Editing a minibinder against a Bacteroidota PepSY-like protein

The target is a beta-lactamase-inhibitor-like PepSY-like domain-containing protein from Bacteroidota.

Target sequence: MKKTMLALAVMIMLSVSQLYAGEEKVSPKVLNAFHTEFTNAKEVSWTVNPNYYKASFSMSGQIIFAYYSPEGEFMGLSRNLTTMQLPLSLMKGIQKNFSEDYWVSDLFEMSTSEGSSYYITLENADTVTVLKSSGNDSWTVFEKRRKV

Starting binder sequence: MVEAERLSDREIRITVRTGEGVKTVVVPAEDIKDLEFYSFGRLMRGVSPEEAIRDFARQLIERFGFSREEAEELALYLLRRRFENPRALYEEQ

Folding the sequences together gives this model.
Amino acid sequence: MKKTMLALAVMIMLSVSQLYAGEEKVSPKVLNAFHTEFTNAKEVSWTVNPNYYKASFSMSGQIIFAYYSPEGEFMGLSRNLTTMQLPLSLMKGIQKNFSEDYWVSDLFEMSTSEGSSYYITLENADTVTVLKSSGNDSWTVFEKRRKV
Amino acid sequence: MVEAERLSDREIRITVRTGEGVKTVVVPAEDIKDLEFYSFGRLMRGVSPEEAIRDFARQLIERFGFSREEAEELALYLLRRRFENPRALYEEQ
Repeated sequence: MKKTMLALAVMIMLSVSQLYAGEEKVSPKVLNAFHTEFTNAKEVSWTVNPNYYKASFSMSGQIIFAYYSPEGEFMGLSRNLTTMQLPLSLMKGIQKNFSEDYWVSDLFEMSTSEGSSYYITLENADTVTVLKSSGNDSWTVFEKRRKV
Repeated sequence: MVEAERLSDREIRITVRTGEGVKTVVVPAEDIKDLEFYSFGRLMRGVSPEEAIRDFARQLIERFGFSREEAEELALYLLRRRFENPRALYEEQ
């Protein structure tokens, strides 16, 4: 029974279907909203499903993902980062608080109309630590766990 | 069966109904917002839905003491609600 609910969730979210090639499958409302906001977007690729449209694109050398509702409402934006792309104050905060024995396995920014947050994942052989920053100079522990 | 109700600017009441019973917890809105934000961001960047929900549920267990079943139902509810209503229960309507 638990697998049935998880399977349903997977089916809904895995309806991230075929990568589409043309903008013809994106509603005009969403397409207009996207082009108004991201006039210099390059290499745009759309993923369509019943609950959202996802644009994957490049802008100023950064890979960005934007999400829209079918009605054209902006749902959020995320971008992958390297540590070199972090504001210097945030990078210093990581170095100050964590040993050089960790490696960075993930780093991204999540933005909505309410603001932005940065999430960095630090790993070693035994642990995974996720830190969050709201764009200020400090990091808080978002998750820390041992590897199985 | 999940219900979430904003009680104030800072608190959300969550009720999760399973076959074992009903659990009601009042949680800080900012904590739930942070967890959803992180999970949604990972999902948007291509993390599998199953992995995103599993990780979200793990945090719900760790922070608020939900059972695995309760946490998975809540994680799914919150992520699905984000797609259905982007302004979500964290904002004044």

Every structure and every effect on binding described here comes from computation, not from experiment.

The first design carries Arg45Asn, which seems to diminish predicted affinity. In the binder's first helix, Arg45 packs on target Phe65, Ser78 and Phe108, hydrogen bonds to Asn80 and forms a salt bridge with Asp106. Asparagine holds only target Asn80, and the pose shifts. It is probably too short and polar to cover the aromatic rings. The starting sequence remains the parent, the best design so far and the basis for the next edit.

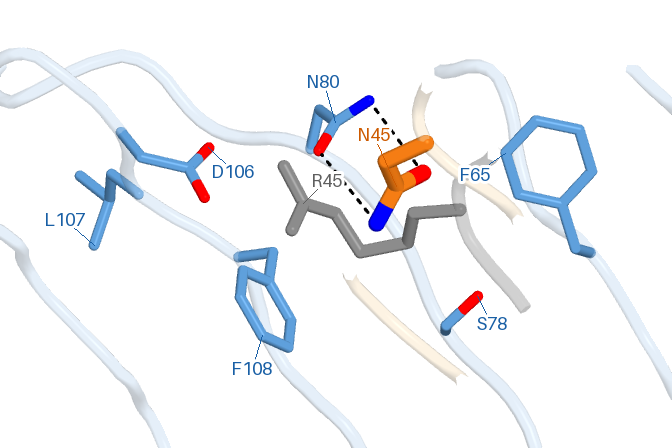
Arg45Asn near target Phe65, Asn80, Asp106 and Phe108, with the old side chain gray, the new one orange and target residues blue. These views use one predicted model apiece and draw its polar contacts as dashes; the discussion ignores those that don't recur across predictions.

As a result of Arg45Leu, affinity toward the target is predicted to rise. Leucine gives up the salt bridge and hydrogen bond but packs on target Phe65, Ser78, Arg79, Asn80 and Phe108. A snug nonpolar fit apparently outweighs the lost charge pairing. This design becomes the parent.

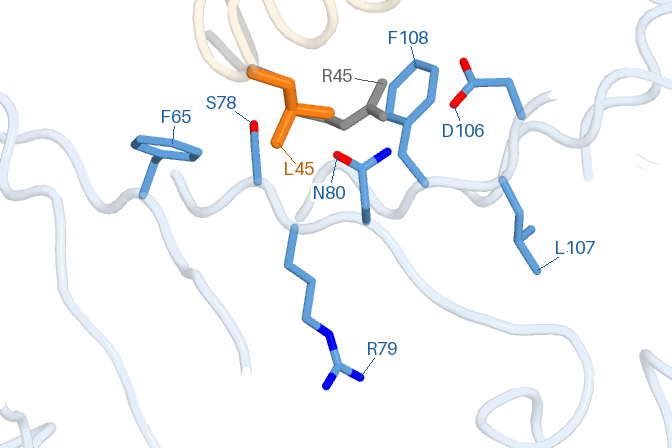
Arg45Leu near target Phe65, Arg79, Asn80, Asp106 and Phe108.

The Leu45Ser variant's affinity is estimated to be far lower than the parent's. Serine keeps target Phe108 and makes a backbone hydrogen bond with Asn80, but no longer packs on Phe65, Ser78 or Arg79. A new salt bridge from binder Arg42 to target Asp106 does not appear to compensate. Leucine stays.

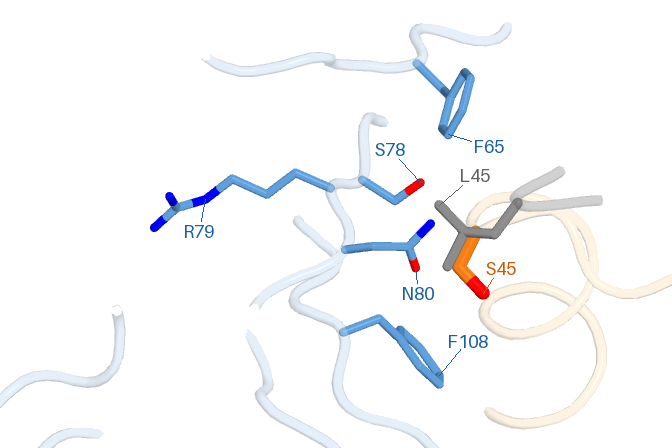
Leu45Ser near target Phe65, Ser78, Asn80 and Phe108.

The Met44Phe variant is predicted to bind more weakly than the parent. Both side chains, also in the first helix, pack on target Tyr67, while a backbone hydrogen bond moves from target Lys54 to Tyr67. The rigid ring finds no new packing partner and may fit less easily than flexible methionine, which is kept.

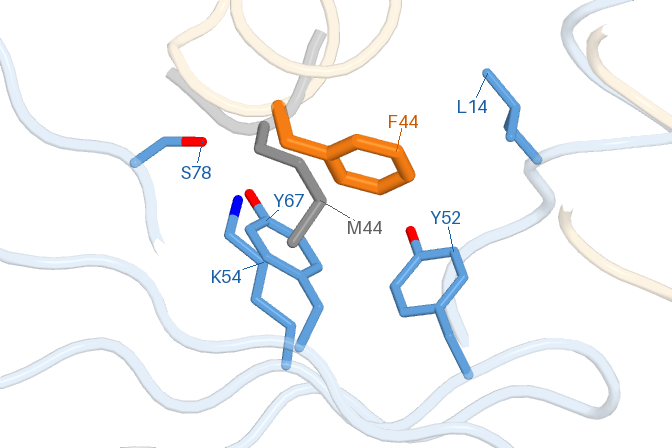
Met44Phe near target Tyr52, Lys54 and Tyr67.

Asp34Glu and Gly41Leu together modify the first helix, and predicted affinity falls sharply. In the parent, Asp34 forms a salt bridge with target Lys132, and Gly41 grazes target Ser78, Phe108 and Met110. The variant has no reliable docked model. Leucine may crowd a spot where the helix lies close to the target, but the edits cannot be separated, and both are dropped.

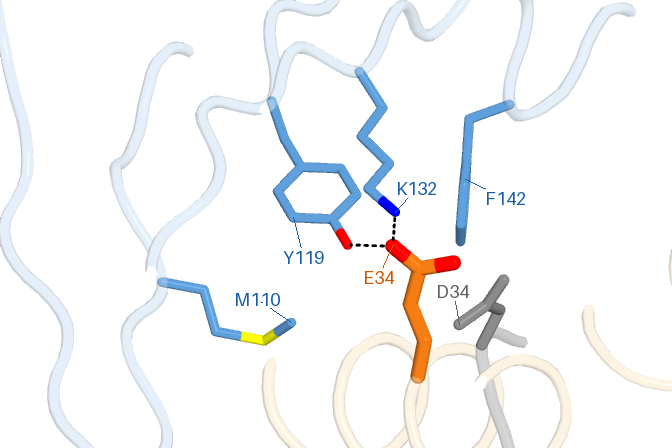
Asp34Glu near target Lys132 and Phe142.

Scoring Asp34Ser with Glu84Ser suggests poorer predicted binding. Ser34 replaces the salt bridge to target Lys132 with a hydrogen bond, and position 84, in the third helix, loses its faint contact with target Asn51. Binder Phe37 also comes off target Met110. The missing charge pair is a plausible cause, though it is not isolated. The parent stands.

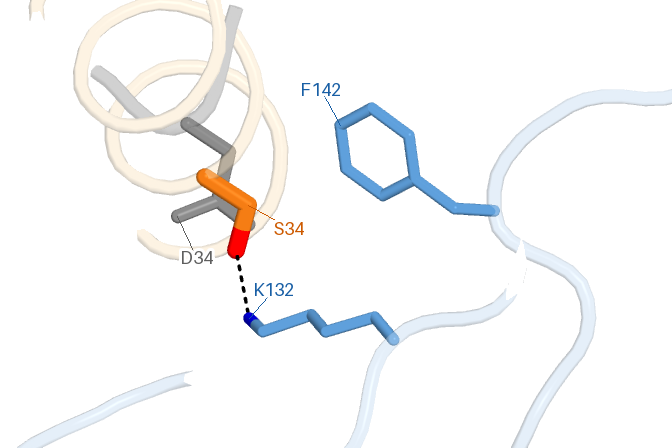
Asp34Ser near target Lys132 and Phe142.

Leu45Ala seems to diminish predicted affinity greatly. Like serine, alanine retains only target Phe108 and a backbone hydrogen bond with Asn80. Since polar and nonpolar small residues fare alike, lost bulk is the likely problem. Leucine is retained.

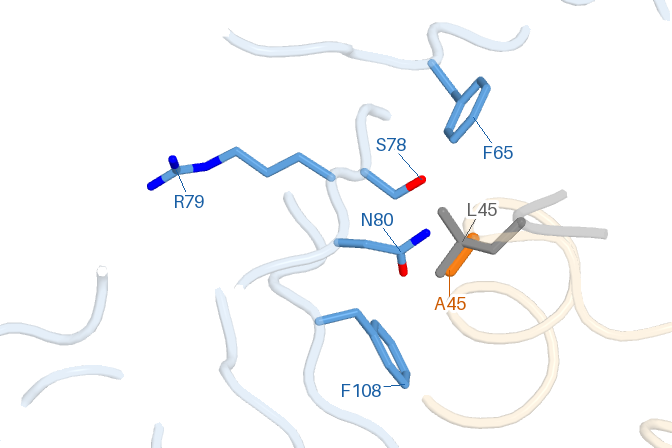
Leu45Ala near target Phe65, Ser78, Asn80 and Phe108.

As a result of Leu45Met, affinity is expected to drop. Methionine packs on the same target residues as leucine, so the contacts do not explain the difference. Leucine's branched, less flexible shape may simply fit better, and it stays.

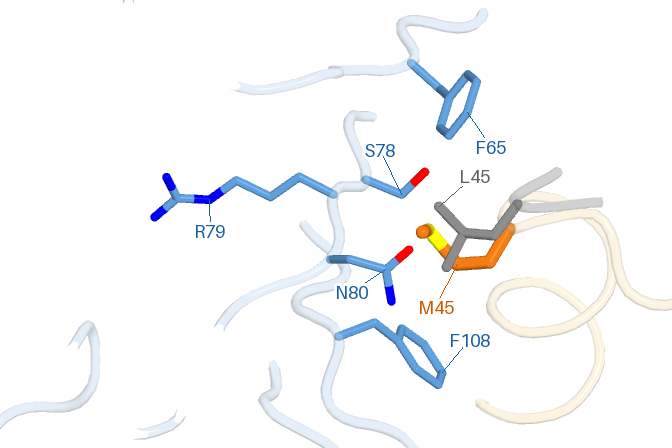
Leu45Met near target Phe65, Arg79, Asn80 and Phe108.

The Phe37Glu variant's affinity is estimated to be higher than the parent's. From the first helix, Phe37 packs on target Met110, Thr112 and Ser117. Glutamate keeps Met110, adds packing on Tyr119 and hydrogen bonds to Ser117 and Tyr119. A carboxylate can accept hydrogen bonds from hydroxyl groups, as a phenyl ring cannot readily do, which likely explains the gain. The new parent carries Glu37 and Leu45.

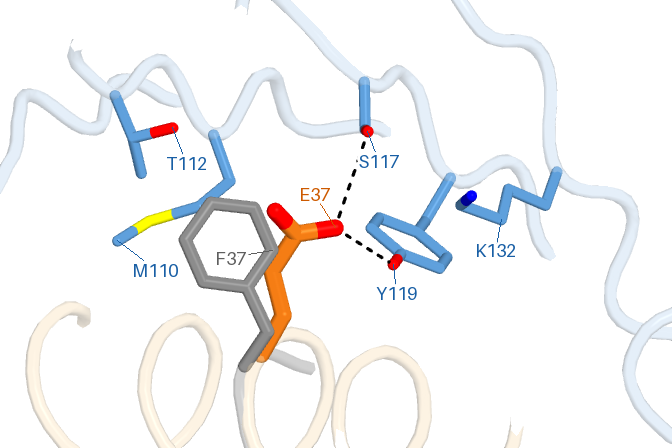
Phe37Glu near target Met110, Thr112, Ser117 and Tyr119.

The variant with Glu37Phe and Phe83Leu is expected to show weaker binding than the parent. The restored Phe37 packs only on target Thr112, without the hydrogen bonds. In the third helix, Phe83 packs on target Leu14, Asn51 and Tyr52, whereas leucine reaches only Tyr52. The previous design suggests that removing Glu37 accounts for at least part of the loss. Neither edit is kept.

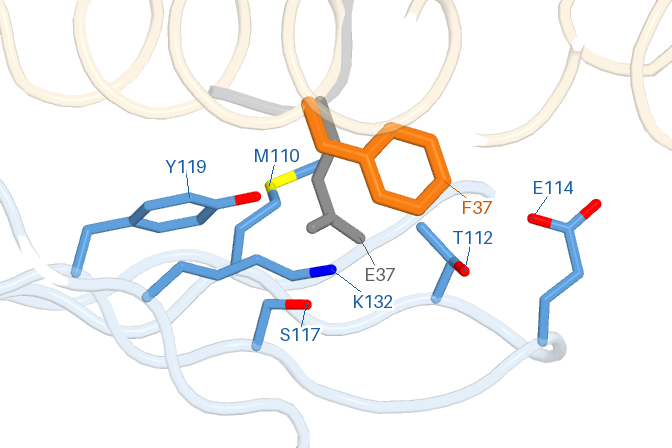
Glu37Phe near target Met110, Thr112, Ser117 and Tyr119.

Phe83Ser and Glu91Asp come next, and predicted affinity holds about steady. Ser83 keeps only target Asn51, while Asp91, in the binder's tail, remains near the like charge of target Glu114. The ring at 83 appears dispensable here, and shortening the acid leaves the potential repulsion in place. The parent is unchanged.

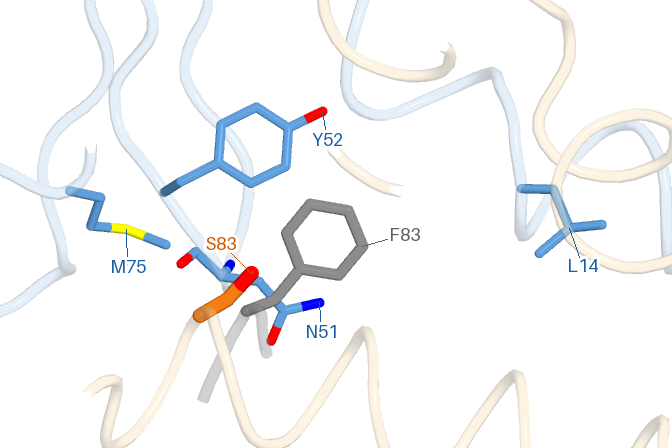
Phe83Ser near target Leu14, Asn51 and Tyr52.

Scoring Pro49Ile with Phe83Asn suggests that predicted binding is essentially unchanged. Pro49, in the second helix, packs on target Val10, but isoleucine finds no lasting partner. Asn83 keeps target Asn51 and Tyr52 and loses Leu14. The contacts with the target's N-terminal helix therefore seem to contribute little. Neither edit is carried forward.

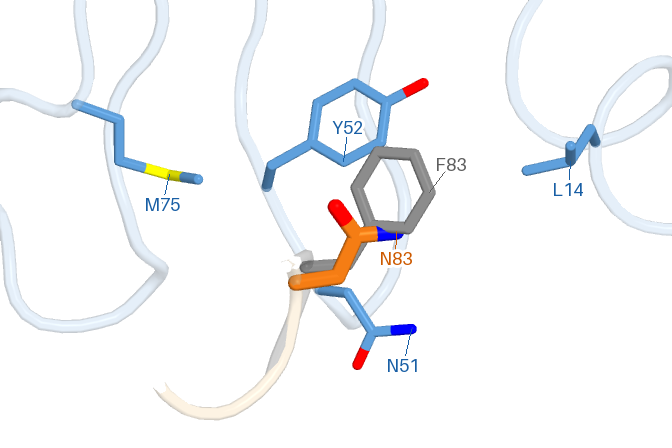
Phe83Asn near target Leu14, Asn51 and Tyr52.

Tyr38Asn with Phe83Tyr seems to diminish predicted affinity severely. In the parent's first helix, Tyr38 packs on target Phe108, Tyr119, Val130 and Phe142, a hydrophobic patch that asparagine would cover poorly. The variant cannot be placed on the target with confidence. The tolerance seen at 83 casts suspicion on the loss of Tyr38, although Tyr83 is not tested alone. Both edits are discarded.

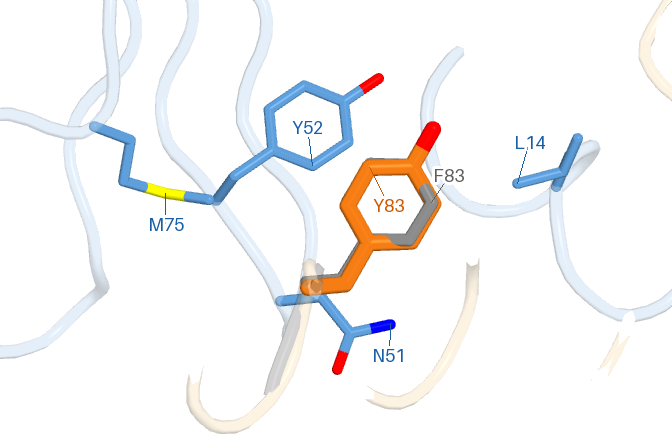
Phe83Tyr near target Leu14, Asn51 and Tyr52, with the variant laid onto the parent's pose.

As a result of Tyr38Val and Leu45Phe, much of the predicted affinity is lost. Again no dependable pose emerges. Valine may be too small for the patch under Tyr38, and phenylalanine may be too bulky beside target Phe65 and Phe108. Either could be responsible, and the parent stays.

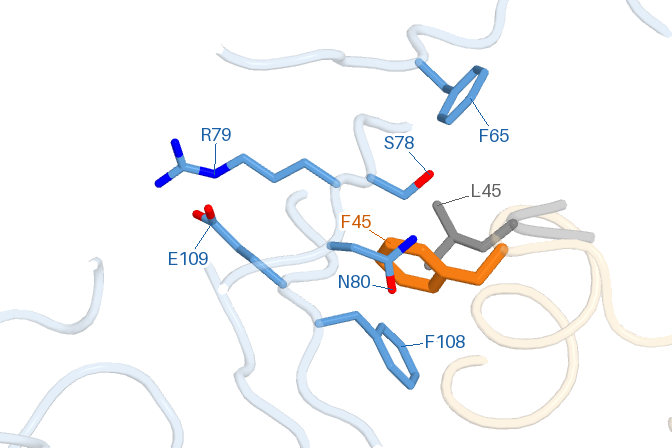
Leu45Phe near target Phe65, Asn80 and Phe108, with the variant laid onto the parent's pose.

With Leu45Arg and Tyr90Phe, affinity is estimated to be higher than the parent's. Arg45 packs on target Phe65 and Phe108 and recovers the Asn80 hydrogen bond and Asp106 salt bridge. In the fourth helix, Tyr90 has no stable target contact, but Phe90 packs on target Tyr67, Met75, Gly76, Met110 and Thr112, with a backbone hydrogen bond to Ser113. Losing the hydroxyl may let the ring settle on this largely nonpolar surface. Arginine trailed leucine earlier, which hints at a role for Phe90, but only the pair is tested. Both edits enter the parent.

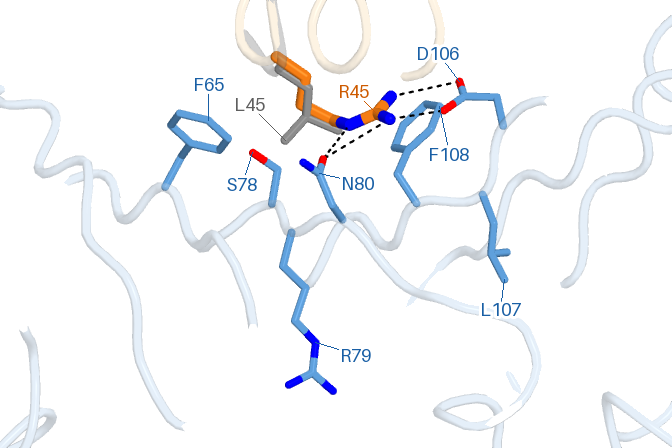
Leu45Arg near target Phe65, Asn80, Asp106 and Phe108.

The variant with Leu76Val and Gln93Phe is predicted to bind more weakly than the parent. Leu76, in the third helix, brushes target Ala9 and Val10, and the terminal Gln93 makes a backbone hydrogen bond with target Glu114. Neither replacement holds a contact, and binder Phe83 and Asn85 lose their links to target Ser17 and Asn51, respectively. The cost cannot be assigned to one edit, and both are dropped.

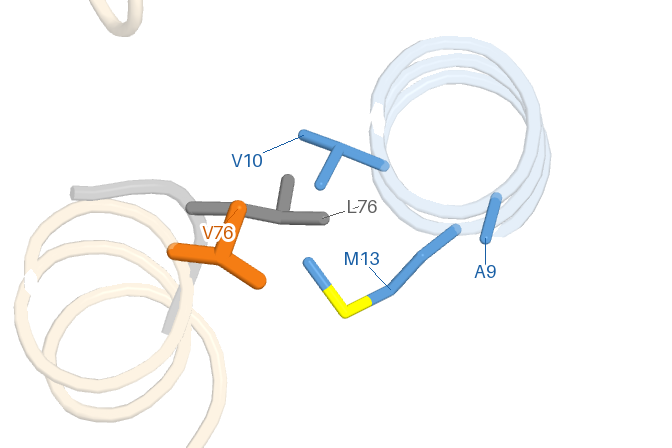
Leu76Val near target Ala9, Val10 and Met13.

Met44Phe is applied to this newer parent, and predicted affinity falls. The ring keeps methionine's contacts with target Lys54 and Tyr67 and adds Tyr52. However, binder Phe40 leaves target Met110, and binder Phe83 loses target Ser17 and its backbone hydrogen bond with Tyr52. As before, phenylalanine may be the harder shape to accommodate, despite the extra contact. Methionine remains.

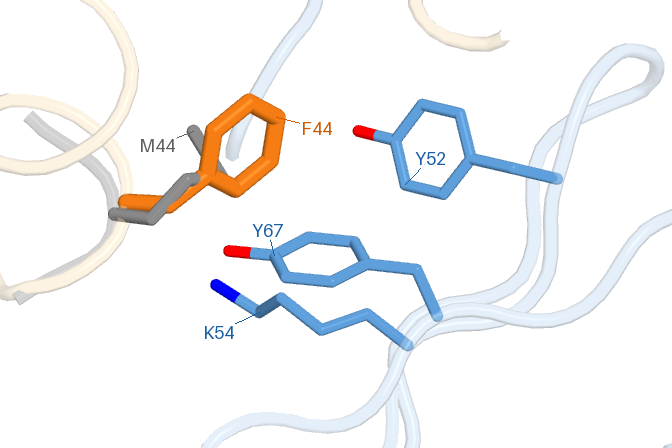
Met44Phe near target Tyr52, Lys54 and Tyr67.

Scoring Gly41Leu with Gln59Trp suggests much poorer predicted binding. Leu41 packs on target Met110 and Tyr119, but the pose shifts and binder Glu37 loses Met110 and its hydrogen bonds to target Ser117 and Tyr119. In the second helix, Trp59 packs on and hydrogen bonds to target Glu143 but gives up glutamine's contact with Phe142. Both designs containing Leu41 fare very poorly, consistent with crowding, though neither isolates it. The parent is kept.

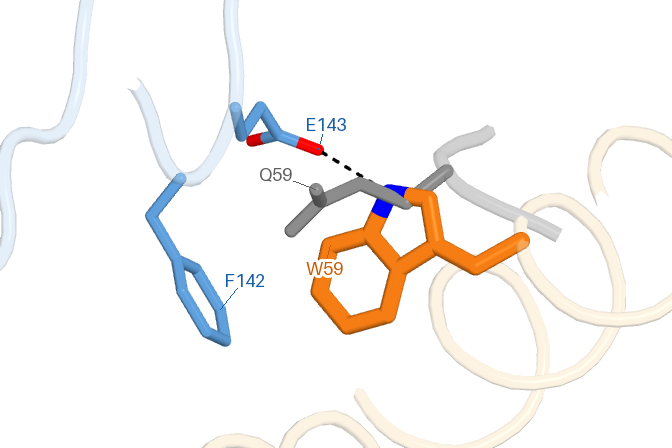
Gln59Trp near target Phe142 and Glu143.

The best design overall is the one produced by Leu45Arg and Tyr90Phe. Since position 45 has returned to arginine, it differs from the start only by Phe37Glu and Tyr90Phe. Its interface is modelled with confidence, and it is predicted to bind far better than the starting binder.

Final binder sequence: MVEAERLSDREIRITVRTGEGVKTVVVPAEDIKDLEEYSFGRLMRGVSPEEAIRDFARQLIERFGFSREEAEELALYLLRRRFENPRALFEEQ

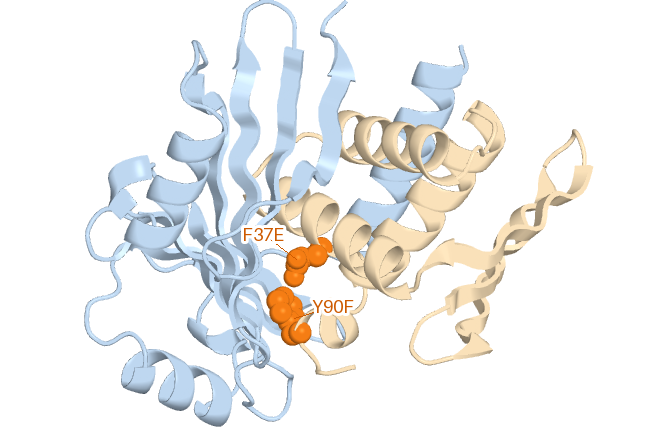
The final complex, with the target pale blue, the binder pale orange and the side chains that differ from the start as orange spheres.

The predictions favor an interface carried by the binder's first helix, lying across the target's strands. Position 37 does better with glutamate, which meets the hydroxyls of target Ser117 and Tyr119, than with phenylalanine. Position 45 needs enough bulk to cover target Phe65 and Phe108: leucine wins the direct comparison, while arginine, paired with target Asp106, serves in the best design. Flexible methionine is preferred at 44, against target Lys54 and Tyr67.

On the evidence of paired edits, the predictions also favor aspartate at 34 for target Lys132, a large aromatic at 38 for the patch around target Phe108 and Phe142, glycine at 41, and phenylalanine at 90 against target Tyr67, Met75 and Met110. Positions 49 and 83 appear forgiving where tested. The changes to avoid are small side chains at 45, phenylalanine at 44 and, less certainly, added bulk at 41 or a smaller residue at 38.